A nanobody against glutaredoxin

A phenylalanine on a strand of glutaredoxin, a small redox protein, lay amid the site studied here, flanked by loops bearing both greasy and polar groups. All structures and binding outcomes described here came from computation, not measurement.

The target sequence was: MKVEIYGIPENVHKCYGCIEAQKLLKEKGIEYVFYPVLKEAKNDLGFEYDRPRIQELAKRARQRSLAFQYPRIFVDEKLIGGYLQLKQLIGD

The starting nanobody was: QVQLVESGGGLVQAGGSLRLSCTASGRTSDIEAMAWFRQAPGKERDRVSAILWFDGSTWYHDSVKGRFTISRDNAKNTVYLQMNSLKPEDTAVYYCAAAVPLIESTSGIKIYWGQGTQVTVSS

The predicted pose of the binder on its target:
């Protein structure tokens, strides 16, 4: 199975679903690719969204808006949702 | 195009608590993050905490972790900062900030600022 996560890296912001999804996949020995949607930036806030990455996600998700809940998780090229959907798919 | 109004500041003894509120009005649909900053006299403005608007991810400066909690009420366009175990070094003007994307740019944000609310922690 091919798993891809669009998410927020924990060194930038704390995203519970992003952390727990990665932890679950590691516990199950399932390889995955993590695509960060947020990066450190030189502005007063200290970060900014990776808009090209989010535009890619929007195309894959067939969504015109760039506003997402994170993580967004794909399994075998199909969007399954977030951490709860992953847990339902592969959790005990 | 975004207006921010802070409230909840005041004078408190060390060890005490305060809850700050910040309500956004105007063109709020584009807000991607809100944050609290603080500025003590003669010092630069420092980022205290931030919350991403849609998924609720949070960030805290190390000096406030475990004592301060940022939260949001999306229906009211309001962000809160619960400040516990306050110390004299927390004394500052606290500013609310809202970040929106620059529509005509592939990157970058516009930051709107509130007027600030004074927090004074006596020893």
């Amino acid at each position: 199975m091919k798993v891809e996560i669009y998410g927020i890296p924990e060194n930038v912001h704390k995203c519970y679903g992003c952390i727990e999804a990665q932890k679950l996949l590691k516990e199950k020995g399932i390889e995955y690719v993590f695509y960060p949607v947020l990066k450190e930036a030189k502005n007063d806030l200290g970060f900014e969204y990776d808009r090209p990455r989010i535009q890619e996600l929007a195309k894959r998700a067939r969504q015109r808006s760039l506003a997402f809940q994170y993580p967004r998780i794909f399994v075998d090229e199909k969007l399954i949702g977030g951490y709860l959907q992953l847990k339902q798919l592969i959790g005990d | 195009q975004v207006q921010l109004v802070e409230s909840g500041g005041g004078l408190v003894q060390a060890g005490g608590s305060l809850r700050l509120s910040c309500t956004a009005s105007g063109r709020t649909s584009d807000i991607e993050a809100m944050a609290w900053f603080r500025q003590a006299p003669g010092k630069e403005r420092d980022r205290v905490s931030a919350i991403l608007w849609f998924d609720g991810s949070t960030w805290y400066h190390d000096s406030v972790k475990g004592r301060f909690t940022i939260s949001r009420d999306n229906a009211k366009n309001t962000v809160y900062l619960q400040m516990n175990s306050l110390k004299p070094e927390d004394t500052a003007v606290y500013y609310c900030a809202a970040a929106v994307p620059l529509i005509e740019s592939t990157s970058g944000i516009k930051i709107y600022w509130g007027q600030g609310t004074q927090v004074t922690v006596s020893s």

Residues are numbered sequentially along each chain, without an antibody scheme. That phenylalanine was the target's F47, touched by the binder's A33, A50 and L52. Each candidate was made from the current lead and compared with it.

After a swap of A to V at position 33, in CDR1, the modelled interface was much more stable. Alanine had touched the target's F47, and valine reached L45 as well, probably filling hydrophobic space between them. Elsewhere, the binder's D55 gained a hydrogen bond to the backbone of target Y70. This candidate became the lead.

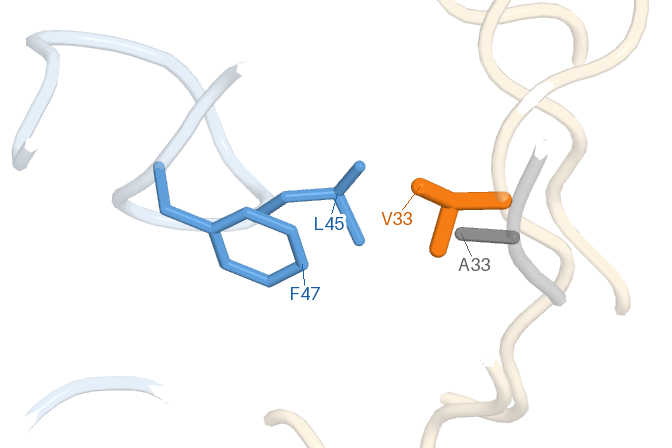
The A to V swap at position 33 beside target L45 and F47, with the old side chain gray, the new one orange and target residues blue. In every panel, a dashed line is a polar contact in that particular model; only those that persist from model to model count as bonds in the text.

With F to H at position 54, in CDR2, predicted binding surpassed that of the current lead. Both rings rested against the target's A67, and both residues made a backbone hydrogen bond to Q69. These unchanged contacts did not explain the gain, though a smaller, more polar ring may have suited this loop. Histidine was carried forward.

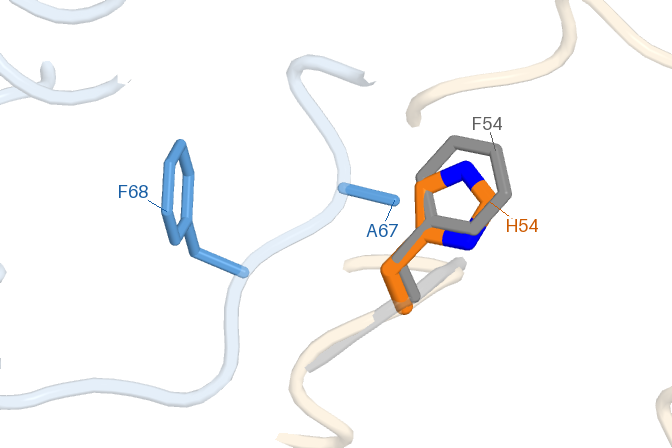
The F to H swap at position 54, with target A67 and F68.

The next candidate combined H to F at position 54 with E to D at position 104, and its predicted affinity was lowered. Neither acid at 104, in CDR3, made lasting contact with the target. Undoing the earlier histidine gain could have accounted for the loss, so the lead stood.

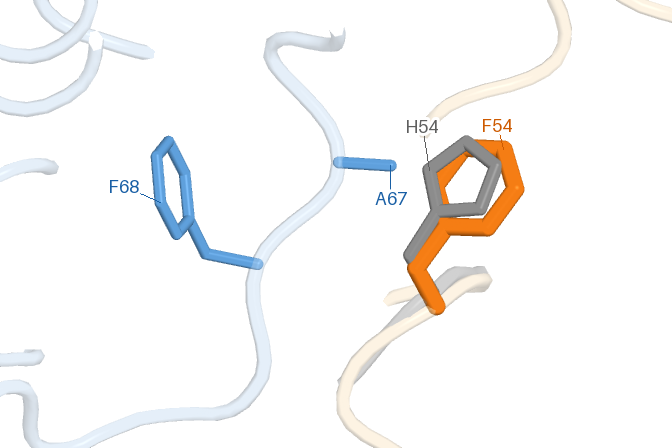
The H to F swap at position 54, with target A67 and F68.

For I to P at position 109, in CDR3, the computed strength of binding shrank sharply. Isoleucine had leaned on the target's N43, whereas the variant could not be placed reliably. Proline restricts the backbone and lacks an amide hydrogen, which may have distorted the loop.

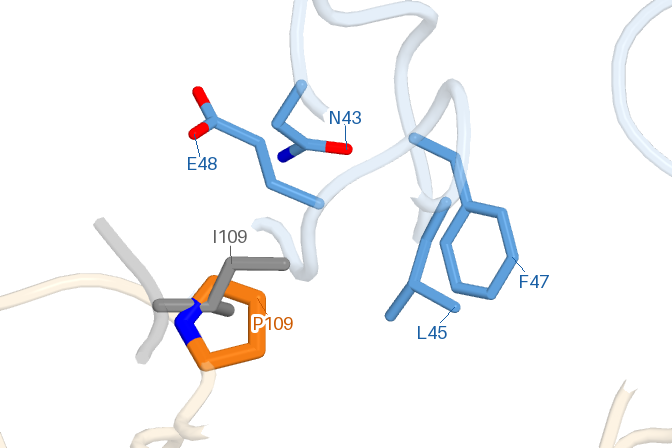
The I to P swap at position 109, with target N43, L45, F47 and E48.

With P to D at position 101, in CDR3, the nanobody was expected to bind much worse. Proline had grazed the target's R51, but aspartate formed no steady contact despite its complementary charge. The binder's V33 and F37 also lost touch with target L45, suggesting that proline had held the loop in a useful shape.

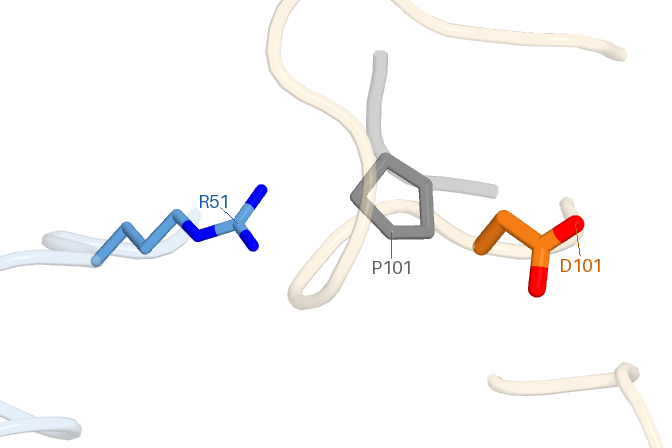
The P to D swap at position 101, with target R51.

Pairing H to F at position 54 with I to T at position 109 gave a binder predicted to be impaired. Threonine exchanged contact with the target's N43 for hydrogen bonds to E48 and R51. Those bonds evidently did not offset the return of phenylalanine, and threonine's own effect remained unresolved.

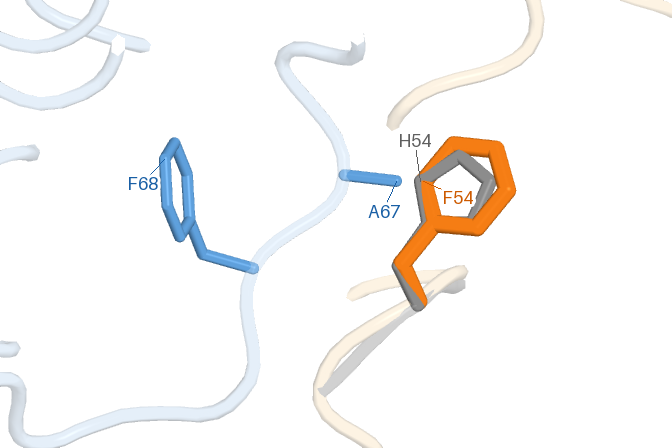
The H to F swap at position 54, with target A67 and F68.

After I to Y at position 109, the modelled interface was about as stable as before. Tyrosine left the target's N43 to lie against L45 and E48, while the binder's I111 lost contact with target D44. The gains and losses may have cancelled, and the lead kept isoleucine.

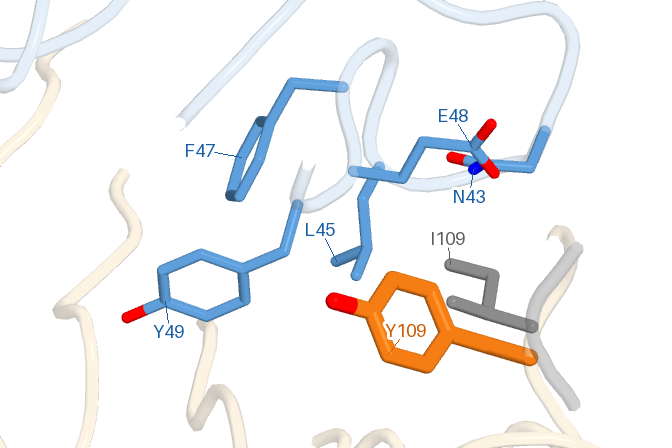
The I to Y swap at position 109, with target N43, L45, F47, E48 and Y49.

With D to T at position 55 and S to Y at position 57, both in CDR2, predicted binding trailed far behind the current lead. Aspartate had hydrogen-bonded to the backbone of target Y70, and serine to that of K14. No dependable arrangement emerged for the variant. Losing either polar attachment, or crowding by tyrosine, could have been responsible.

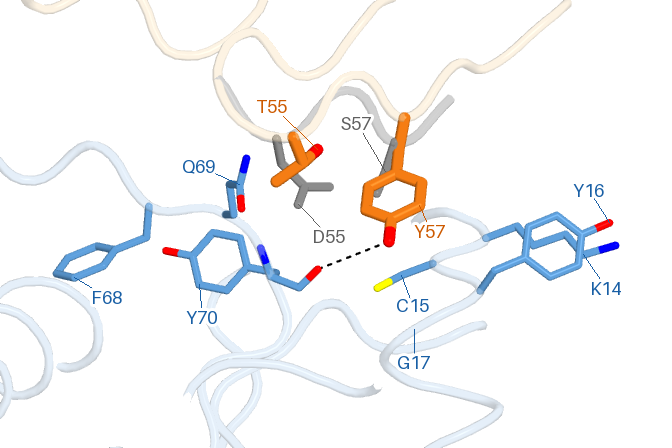
The swaps of D to T at position 55 and S to Y at position 57, with target K14 to G17 and F68 to Y70.

Another candidate joined H to F at position 54 with P to L at position 101. Its predicted affinity was greatly lowered, and its position on the target was uncertain. The loss exceeded the others involving phenylalanine at 54, which fitted a structural role for P101 beyond its light contact with target R51.

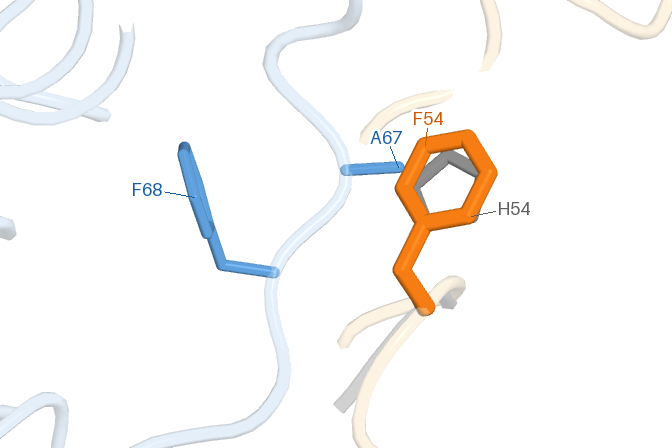
The H to F swap at position 54, laid onto the earlier design's pose, with target A67 and F68.

For T to P at position 58 with W to R at position 59, both in CDR2, the computed strength of binding grew. Proline preserved the backbone-to-backbone hydrogen bond with the target's K14 and also nestled against that residue. Arginine kept tryptophan's contact with H13 and added a hydrogen bond to the V12 backbone. A stiffer segment and a long hydrogen-bond donor plausibly suited this target loop, though neither was tested alone. The pair entered the lead.

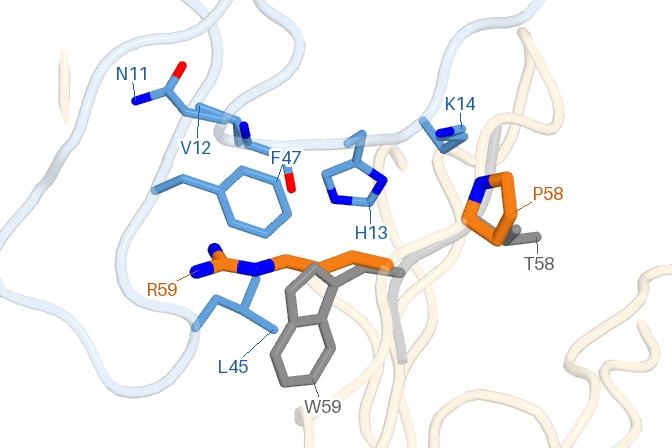
The swaps of T to P at position 58 and W to R at position 59, with target N11 to K14, L45 and F47.

With L to I at position 102, in CDR3, the nanobody was expected to bind about the same. Leucine's backbone had hydrogen-bonded to the target's R51, which isoleucine only brushed. That bond seemed dispensable, and the lead was unchanged.

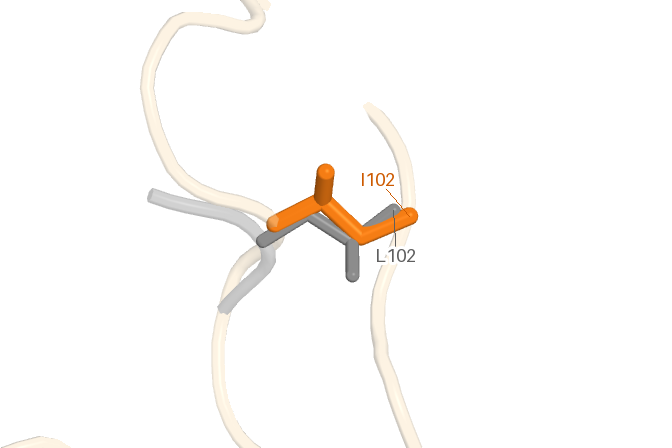
The L to I swap at position 102, with no target residue close enough to be drawn.

Combining D to L at position 55 with L to Q at position 102 gave a binder predicted to be severely impaired. Aspartate had fitted against the target's I8 and Y70, bonding to the latter's backbone, while L102 had bonded to R51. The variant found no trustworthy placement, and this candidate alone could not separate the two swaps.

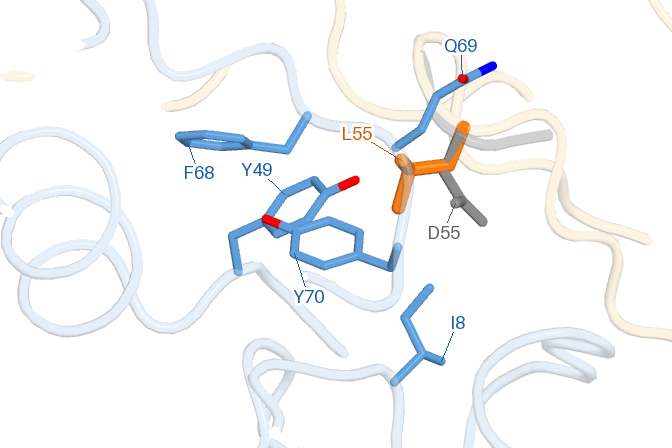
The D to L swap at position 55, laid onto the earlier design's pose, with target I8, Y49 and F68 to Y70.

After S to D at position 107 and I to V at position 109, both in CDR3, the modelled interface was much less stable. Serine had skimmed the target's K39, E48 and R51, and isoleucine had met N43. With the variant's geometry unresolved, repulsion from E48 and lost hydrophobic bulk both remained possible causes.

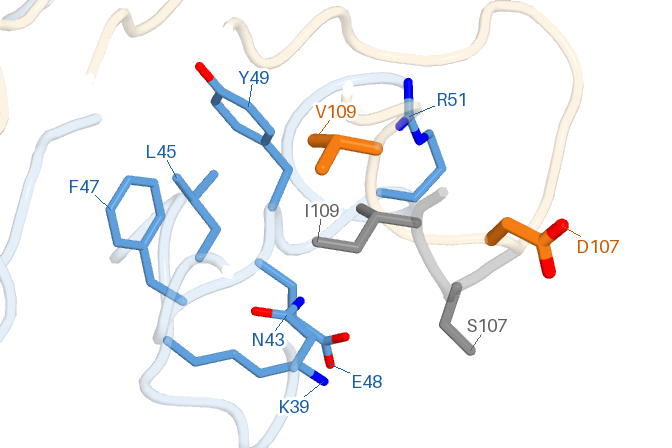
The swaps of S to D at position 107 and I to V at position 109, with target K39, N43, L45, F47 to Y49 and R51.

With D to L at position 55 alone, predicted binding fell far short of the current lead, again without a reliable complex. This swap was therefore sufficient for a large loss. Leucine resembles aspartate in shape but cannot accept a side-chain hydrogen bond, so the link to the target's Y70 backbone probably mattered.

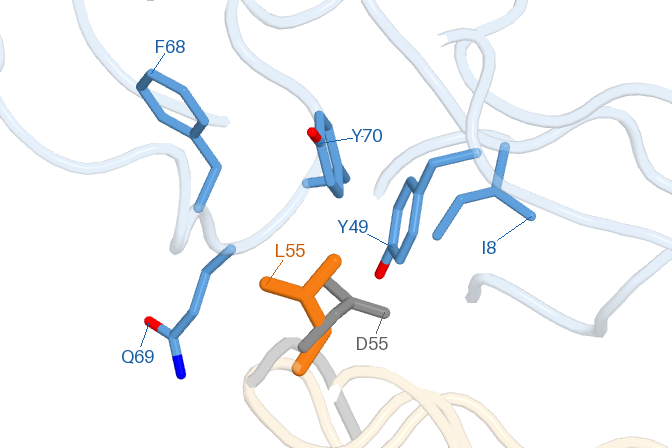
The D to L swap at position 55, laid onto the earlier design's pose, with target I8, Y49 and F68 to Y70.

A further candidate carried L to P at position 102 and I to F at position 109, and its predicted affinity was raised. Phenylalanine left the target's N43 and spread across L45, F47, E48 and Y49. Proline gave up the backbone bond to R51, which gained a salt bridge with the binder's E32. Broader hydrophobic coverage and a stiffer loop may have helped, but tyrosine at 109 had brought no gain, and neither swap could be credited alone. Both joined the lead.

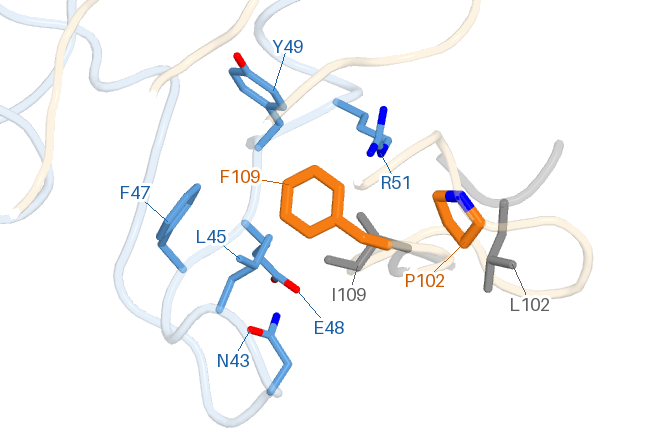
The swaps of L to P at position 102 and I to F at position 109, with target N43, L45, F47 to Y49 and R51.

For A to R at position 50 with P to Y at position 58, both in CDR2, the computed strength of binding shrank markedly. Where alanine had simply touched the target's F47, arginine added hydrogen bonds to V12, H13 and L45, and tyrosine retained the K14 contacts. However, the binder's R59 lost contact with target H13 and F47. The new arginine may have crowded it aside, although losing proline could also have hurt.

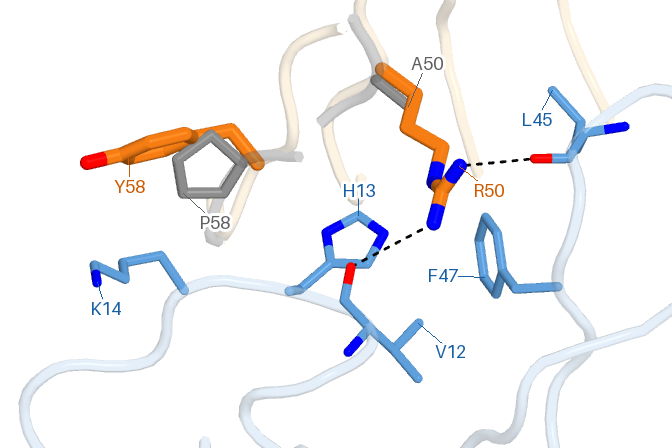
The swaps of A to R at position 50 and P to Y at position 58, with target V12 to K14, L45 and F47.

The best design overall carried V33, H54, P58, R59, P102 and F109. It was predicted to bind far better than the starting nanobody, through a confidently modelled interface.

Its sequence was: QVQLVESGGGLVQAGGSLRLSCTASGRTSDIEVMAWFRQAPGKERDRVSAILWHDGSPRYHDSVKGRFTISRDNAKNTVYLQMNSLKPEDTAVYYCAAAVPPIESTSGFKIYWGQGTQVTVSS

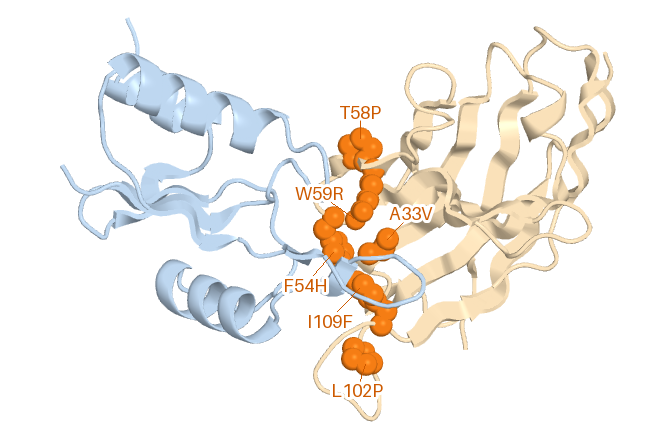
The final complex, with the target pale blue, the binder pale orange and side chains differing from the start as orange spheres.

The predictions favored hydrophobic cover for the target's L45 and F47, supplied by binder V33, F37, A50 and L52 and by F109, which arrived together with P102. Around that core they favored polar attachments, with binder D55 and S57 reaching the backbones of target Y70 and K14, and binder R59 and E32 forming salt bridges with target E40 and R51. Histidine was preferred to phenylalanine at 54, and the best design had prolines at 58 and 101. The predictions argued against leucine at 55, proline at 109 and replacing P101, and less specifically against paired swaps that put bulk at 50 or 57 or an acid at 107. Extra hydrogen bonds did not by themselves ensure better predicted binding.